# Side-chain swaps in a minibinder against a SocA-like Panacea domain protein

The target was the antitoxin SocA-like Panacea domain-containing protein.

Target sequence: MLSCYDAAKYFLAQASEDAGDLISNLKLQKLVYYAQGFHLALYDEPLFPEAIEAWTHGPVVPDLYRYYKKYGAGAIPCPEDIDFSIYDEETKSLLDEVYSVFGQFAAWKLGKMTQEEEPWKFAAQNSGKITHQSLKEYFKTQLNCEEAS

Starting binder: SFSIKELKAMIKTLDDMIDTLLAMSWAIEAYDEANADSPNFTEAEKQRNKRIKETLAAMMDPLEALNKIVVDALKEEERKAQ

Backbone model:
């Protein structure tokens, strides 16, 4: 099982390889959120153990937010010490797909998208915590939408 | 009229402005939560933070509207270039 920091480092490395695609702390939160949701839907297991909360502008992994908060709204630099051997092929495929689909959006747009989705909406009106069960239930329905013509 | 490249640059700038306001709002929300039970977190500070968050939210609405206007302009210019 990865940490949320391991998942984040993977996305930061992809942005660096795309030569100037800048990832902020805000955008990183949304990318790891979608990665966790799809991982739970596909494999019935979390990608990382750290909790996700429903904050005003979308889901946040508080541990990850605090780790990168020194960069404010600015770009987070590419990590120099990433060990790519910790990512198996299934995990790389998932993270690559999440980046391909969601990495094209600005963080504020991703935030708006998440606010329209059941995991955030339910947590925001109840405990403030986005549970693995709510993620799994919602994101399983998102896998089946690909069959539309 | 603006070129497709110019319109794309404007959209990028607007996205960055909105994301900056959002980052400030998140920072204040994180502070409020971390200090909710602190005796040093005064009622005056709580009210100030509330006003800042409300003002940031009010600033985001017109910027999002402006983003839409420029996005629509880009779509029109792309249609003309067909």
């Amino acid at each position: 099982m990865l940490s949320c920091y391991d998942a984040a480092k993977y996305f930061l490395a992809q942005a660096s390889e795309d030569a100037g695609d800048l990832i902020s702390n805000l955008k990183l939160q949304k990318l790891v959120y979608y990665a966790q949701g799809f991982h739970l839907a596909l494999y019935d297991e979390p990608l990382f153990p750290e909790a996700i909360e429903a904050w005003t502008h979308g889901p946040v992994v508080p541990d990850l937010y605090r780790y990168y908060k020194k960069y404010g709204a600015g770009a987070i630099p590419c990590p120099e010490d990433i060990d790519f051997s910790i990512y198996d092929e299934e995990t790389k495929s998932l993270l690559d797909e999440v980046y391909s689909v969601f990495g094209q959006f600005a963080a504020w747009k991703l935030g708006k998208m998440t606010q329209e989705e059941e995991p955030w909406k339910f947590a925001a009106q109840n405990s403030g915590k986005i549970t693995h069960q709510s993620l799994k239930e919602y994101f399983k329905t998102q896998l089946n939408c690909e069959e539309a013509s | 009229s603006f070129s497709i490249k110019e319109l794309k640059a404007m959209i990028k700038t607007l996205d960055d402005m909105i994301d900056t306001l959002l980052a400030m709002s998140w920072a204040i929300e994180a502070y409020d939560e971390a200090n909710a039970d602190s005796p040093n977190f005064t009622e005056a500070e709580k009210q100030r933070n509330k006003r800042i968050k409300e003002t940031l939210a009010a600033m985001m609405d017109p910027l999002e509207a402006l983003n839409k206007i420029v996005v629509d302009a880009l779509k029109e210019e792309e249609r003309k270039a067909q």

All structures and effects of sequence changes described here were computed predictions, not measurements.

## Helix 1 against the target's A107, W55 and A73

The D19L variant was predicted to be a far weaker binder than the starting design, which remained the template. In helix 1, the binder's D19 had rested against the target's A107 and hydrogen-bonded to the backbone of W108. With leucine there, the model could not place the binder reliably. A leucine side chain cannot accept a hydrogen bond, so the swap probably removed a polar anchor.

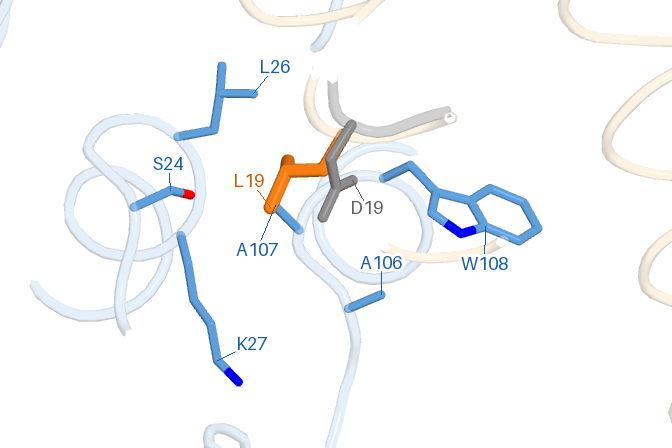
D19L laid onto the starting pose, with the old side chain gray, the new one orange and the target's S24, L26, K27, A106, A107 and W108 blue. Dashes in these pictures mark polar contacts in a single prediction; the discussion ignores those that don't recur across predictions.

A30I left the binder about as potent as the template in predicted binding and was not kept. Isoleucine met the target's W55 and Y65, as alanine had. Elsewhere, the binder's S25 lost its hydrogen bond to the target's H57, and its D15 and E29 lost packing against the target's W108 and W55, respectively. These losses may have offset any benefit from a larger hydrophobic side chain.

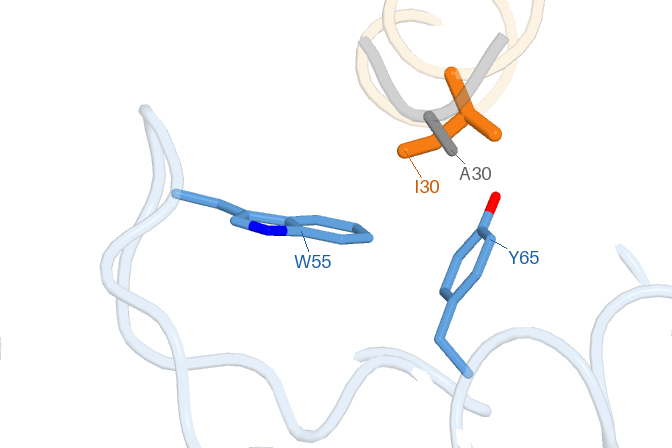
A30I beside the target's W55 and Y65.

Per the model, E33K probably enhanced recognition of the target, and this variant became the template. The binder's E33 had sat near the target's E53, bringing like charges together. Lysine instead lay against the target's W55, while the binder's D19 gained contact with the target's W108. Relief of charge repulsion was a likely cause, perhaps helped by lysine's long chain meeting an aromatic ring.

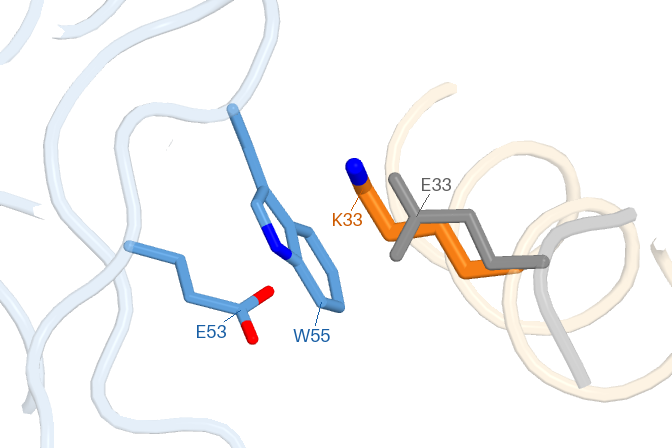
E33K with the target's E53 and W55.

The A23L variant was a weaker predicted binder than the new template and was set aside. The binder's A23 had fitted against the target's L26 and A73, whereas leucine met G72 and A73. Neighboring contacts shifted too: the binder's D19 touched the target's L26 but lost a hydrogen bond to the A107 backbone, and the binder's W26 traded the target's K30 for N25. This suggested too little room for leucine.

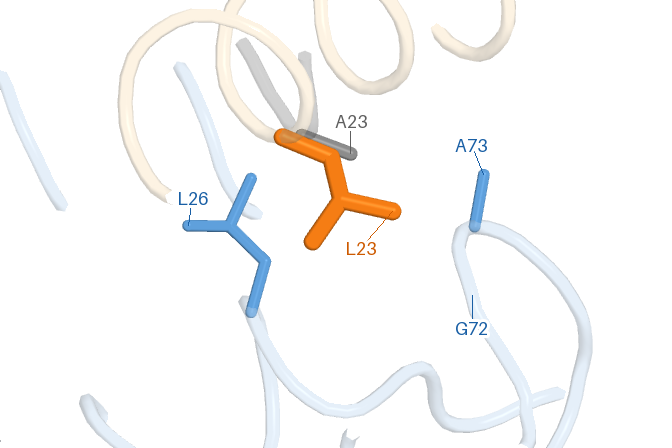
A23L near the target's L26, G72 and A73.

## Helix 2 beside the target's W108 and K112

E64Y rendered the binder less potent than the template in modelled binding and was dropped. In helix 2, the binder's E64 had leaned on the target's W108 and formed a salt bridge with K112. Tyrosine touched both residues without the charge pairing, and the binder's A23 lost contact with the target's L26. A bulky, rigid ring may have fitted this site poorly.

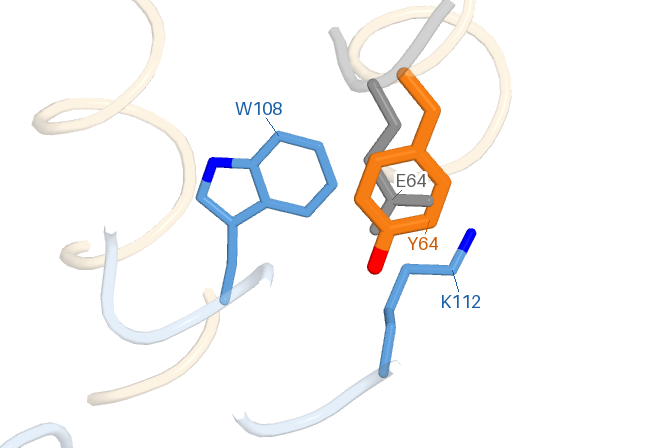
E64Y with the target's W108 and K112.

According to the model, E64M probably left recognition of the target intact, and the template kept its glutamate. Methionine lay against the target's W108 and K112, giving up the salt bridge, while the binder's D19 lost its bond to the target's A107 backbone. The charge pair therefore seemed dispensable when a flexible side chain of similar reach filled the space.

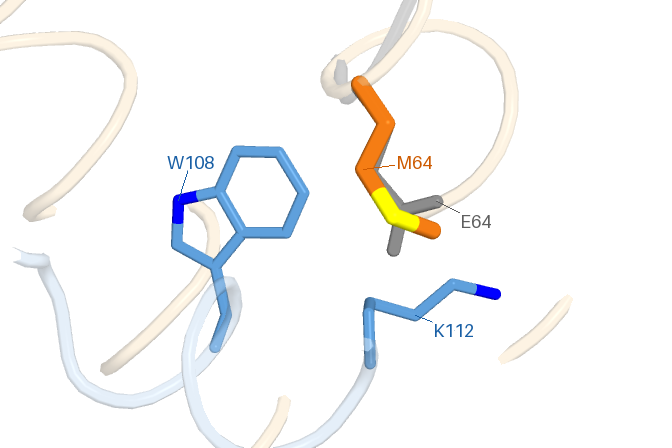
E64M beside the target's W108 and K112.

The N67H variant was about level with the template in predicted binding and was not carried forward. Histidine contacted the target's W108, as asparagine had, and the binder's A23 lost contact with the target's L26. The imidazole ring found no new partner and apparently offered nothing beyond what the amide supplied.

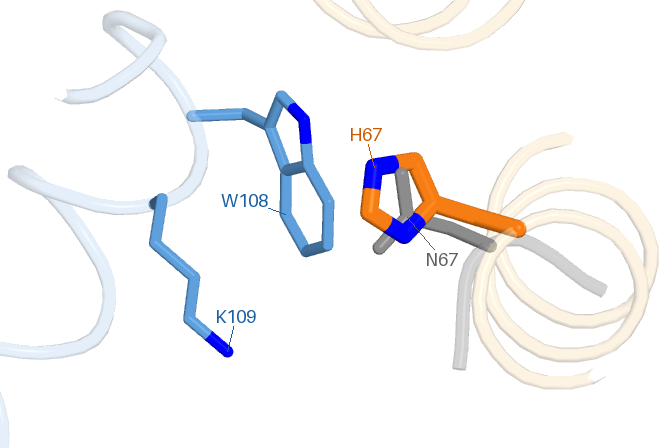
N67H near the target's W108 and K109.

## The polar contacts at the target's T56 and K112

E29I, back in helix 1, left the binder's expected potency about equal to the template's and was not adopted. The binder's E29 had touched the target's W55 and T56 and hydrogen-bonded to both the side chain and backbone of T56. Isoleucine kept only the W55 contact.

The binder's W26 also parted from the target's K30, but it gained a hydrogen bond to the T56 backbone. In addition, the binder's A27 backbone bonded to the target's Y65, and the binder's K33 formed a salt bridge with the target's E53. These gains may have compensated for the missing glutamate.

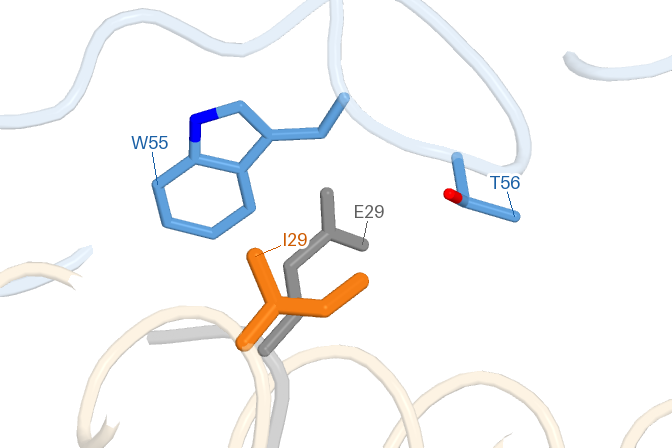
E29I with the target's W55 and T56.

Per the model, E29M probably impaired recognition of the target, so the template stood. Methionine only grazed the target's T56, giving up glutamate's hydrogen bonds and its contact with W55. No new contacts appeared elsewhere, which plausibly explained why this swap fared worse than isoleucine.

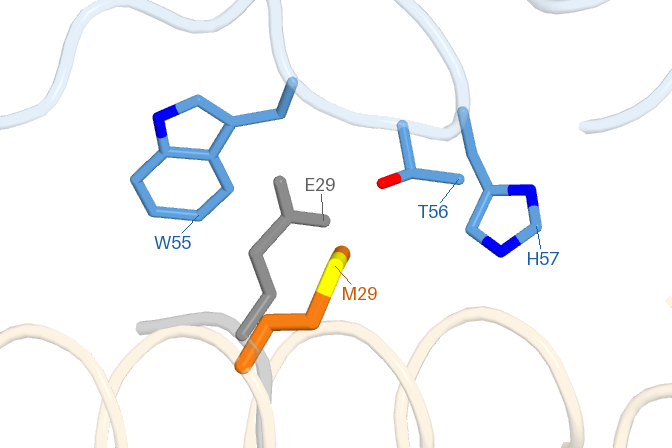
E29M near the target's W55, T56 and H57.

The E29F variant was computed to be a weaker binder than the template and was discarded. Phenylalanine lay against the target's W55 but could not replace the bonds to T56. As with isoleucine, the binder's K33 paired with the target's E53, and the binder's W26 left the target's K30. However, the new hydrogen bonds seen with isoleucine were absent, suggesting that ring contact and a salt bridge were insufficient compensation.

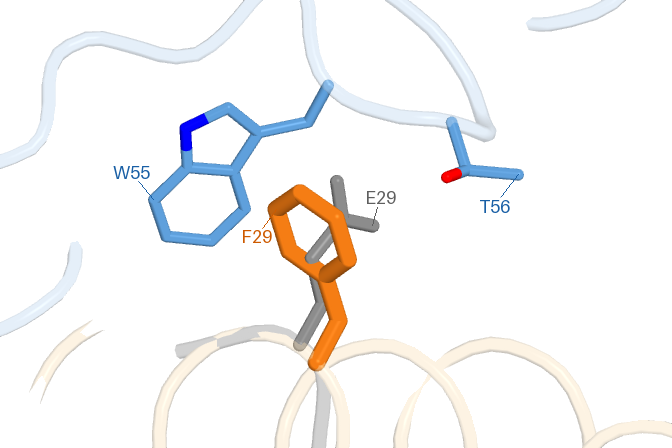
E29F beside the target's W55 and T56.

E64D, in helix 2, lowered the binder's predicted potency relative to the template and was not kept. Aspartate preserved both the contact with the target's W108 and the salt bridge to K112. The binder's D19 lost its bond to the target's A107 backbone, but that had also happened with the tolerated E64M. The contacts thus did not explain the result, although aspartate's shorter reach may have mattered.

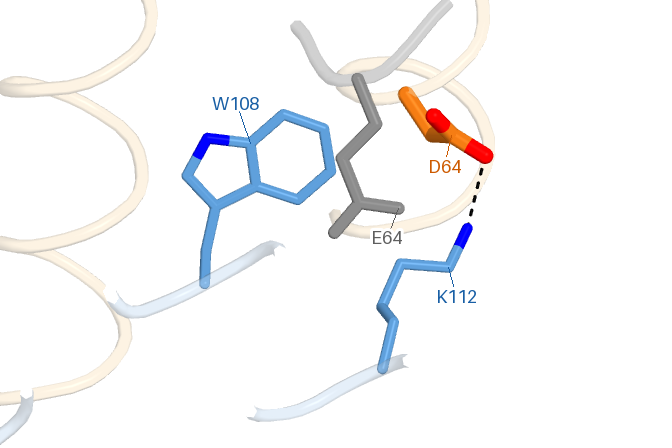
E64D with the target's W108 and K112.

## The middle of helix 1

In the model, W26V probably improved recognition of the target, and it joined E33K in the template. The binder's W26 had spread across the target's L26, Q29, K30, H57, V60 and Y65. Valine kept L26, H57 and Y65 and added W55, while the binder's A23 lost contact with the target's L26. A compact hydrophobic group may have seated the helix more comfortably than the broad indole, despite touching less of the target.

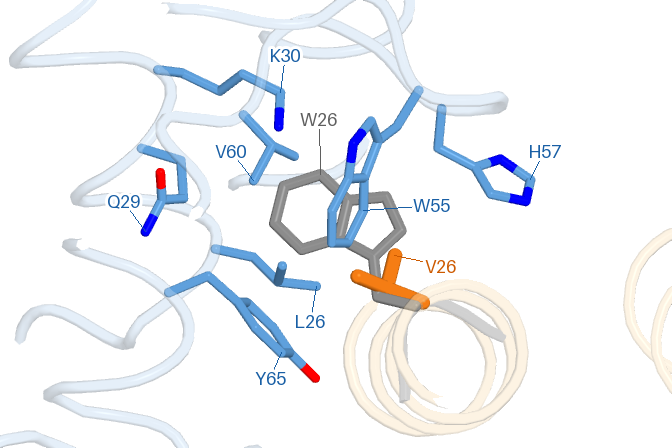
W26V among the target's L26, Q29, K30, W55, H57, V60 and Y65.

The T20M variant was predicted to bind much like the updated template, which retained threonine. Both the old and new side chains only brushed the target's A73. The position seemed to lie at the rim of the interface, where a longer, more hydrophobic side chain found little to engage.

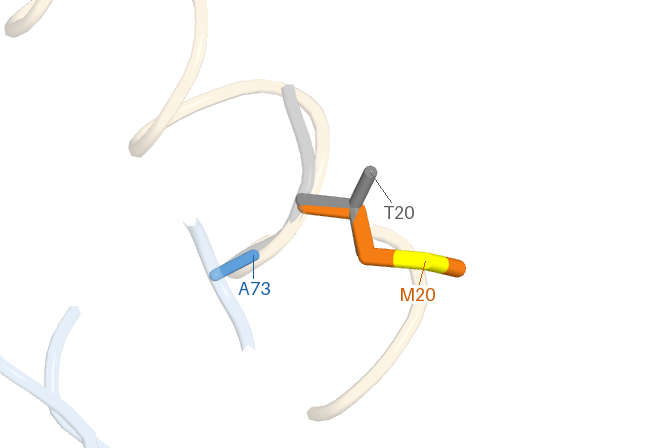
T20M near the target's A73.

A27L left modelled potency about the same as the template's and was not taken forward. The binder's A27 had made only glancing contact with the target's Y65, and leucine skimmed both Y65 and K69. The added bulk was apparently accommodated without becoming buried enough to help.

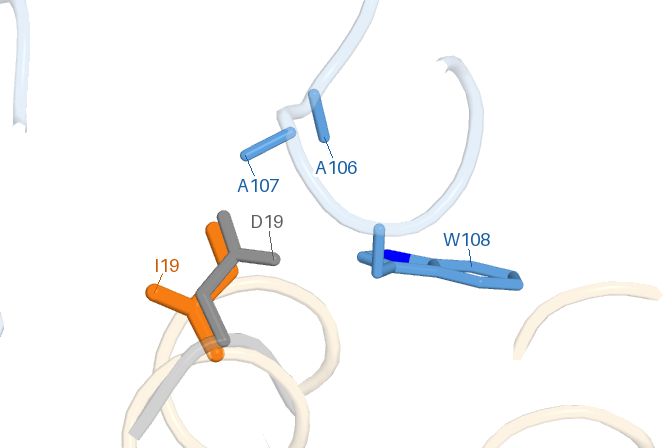
A27L beside the target's Y65 and K69.

Per the model, D19I probably weakened recognition of the target, and aspartate stayed. In the template, the binder's D19 touched the target's A107 and W108 and hydrogen-bonded to the backbone of each. Isoleucine kept only a nonpolar contact with W108, and the binder's D15 lost its packing against that same tryptophan. The backbone of this target helix appeared to need a polar partner.

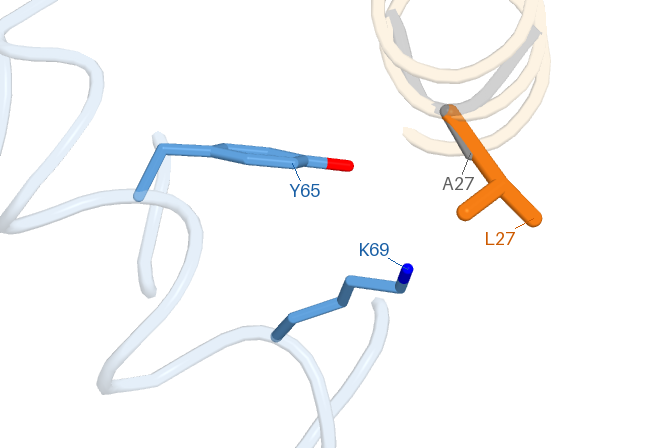
D19I with the target's A106, A107 and W108.

The D19L variant, made this time on the E33K/W26V template, was a far weaker predicted binder and was rejected. The binder shifted its pose, and leucine met the target's L26, W55 and Y65 instead of A107 and W108. The binder's D15 also lost its packing against the target's W108. Together with the earlier swaps here, this suggested that aspartate's bonds to the target backbone helped hold helix 1 in register.

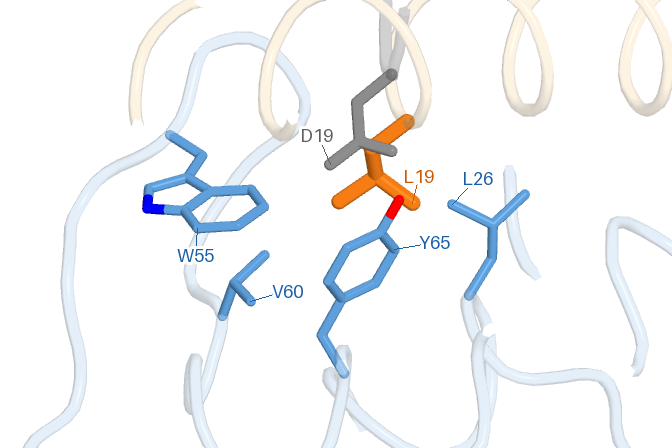
D19L with the old binder laid onto the new pose, near the target's L26, W55, V60 and Y65.

## The whole interface

The best design was E33K/W26V, which had a confidently modelled interface and was predicted to bind far better than the start.

Final binder: SFSIKELKAMIKTLDDMIDTLLAMSVAIEAYDKANADSPNFTEAEKQRNKRIKETLAAMMDPLEALNKIVVDALKEEERKAQ

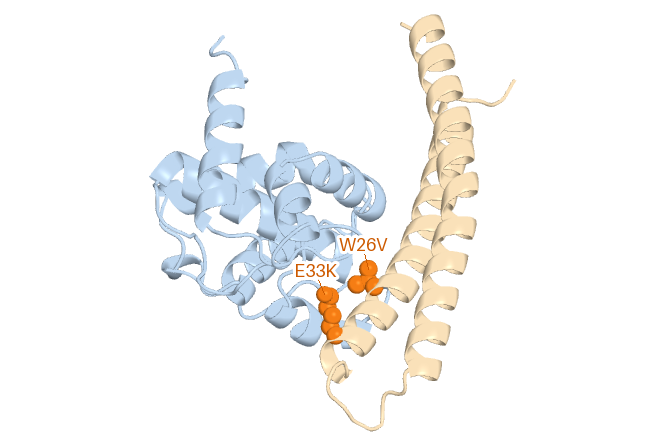
The final complex, with the target pale blue, the binder pale orange and the E33K/W26V side chains as orange spheres.

The predictions favored a binder whose helix 1 carried most of the interface, with aspartate at position 19 bonded to the backbone of the target's A107 and W108. The binder's D15, I18 and L22 also gathered around the target's W108, and the binder's S25 bonded to the target's H57, although these positions were never varied. In the middle of the helix, compact side chains ranked best: alanine over leucine at 23 and valine over tryptophan at 26.

Further along, the model favored lysine at binder position 33, near the target's E53 and W55. Glutamate at 29 suited the target's T56, and only isoleucine matched it among the swaps tried. On helix 2, position 64 did best with a long, flexible glutamate or methionine against the target's W108 and K112. Larger side chains at binder positions 20, 27, 30 and 67 brought no predicted gain.

The predictions argued most strongly against a hydrophobic replacement for the binder's D19. They also disfavored extra bulk at 23, methionine or phenylalanine at 29, a negative charge at 33, and tyrosine or aspartate at 64.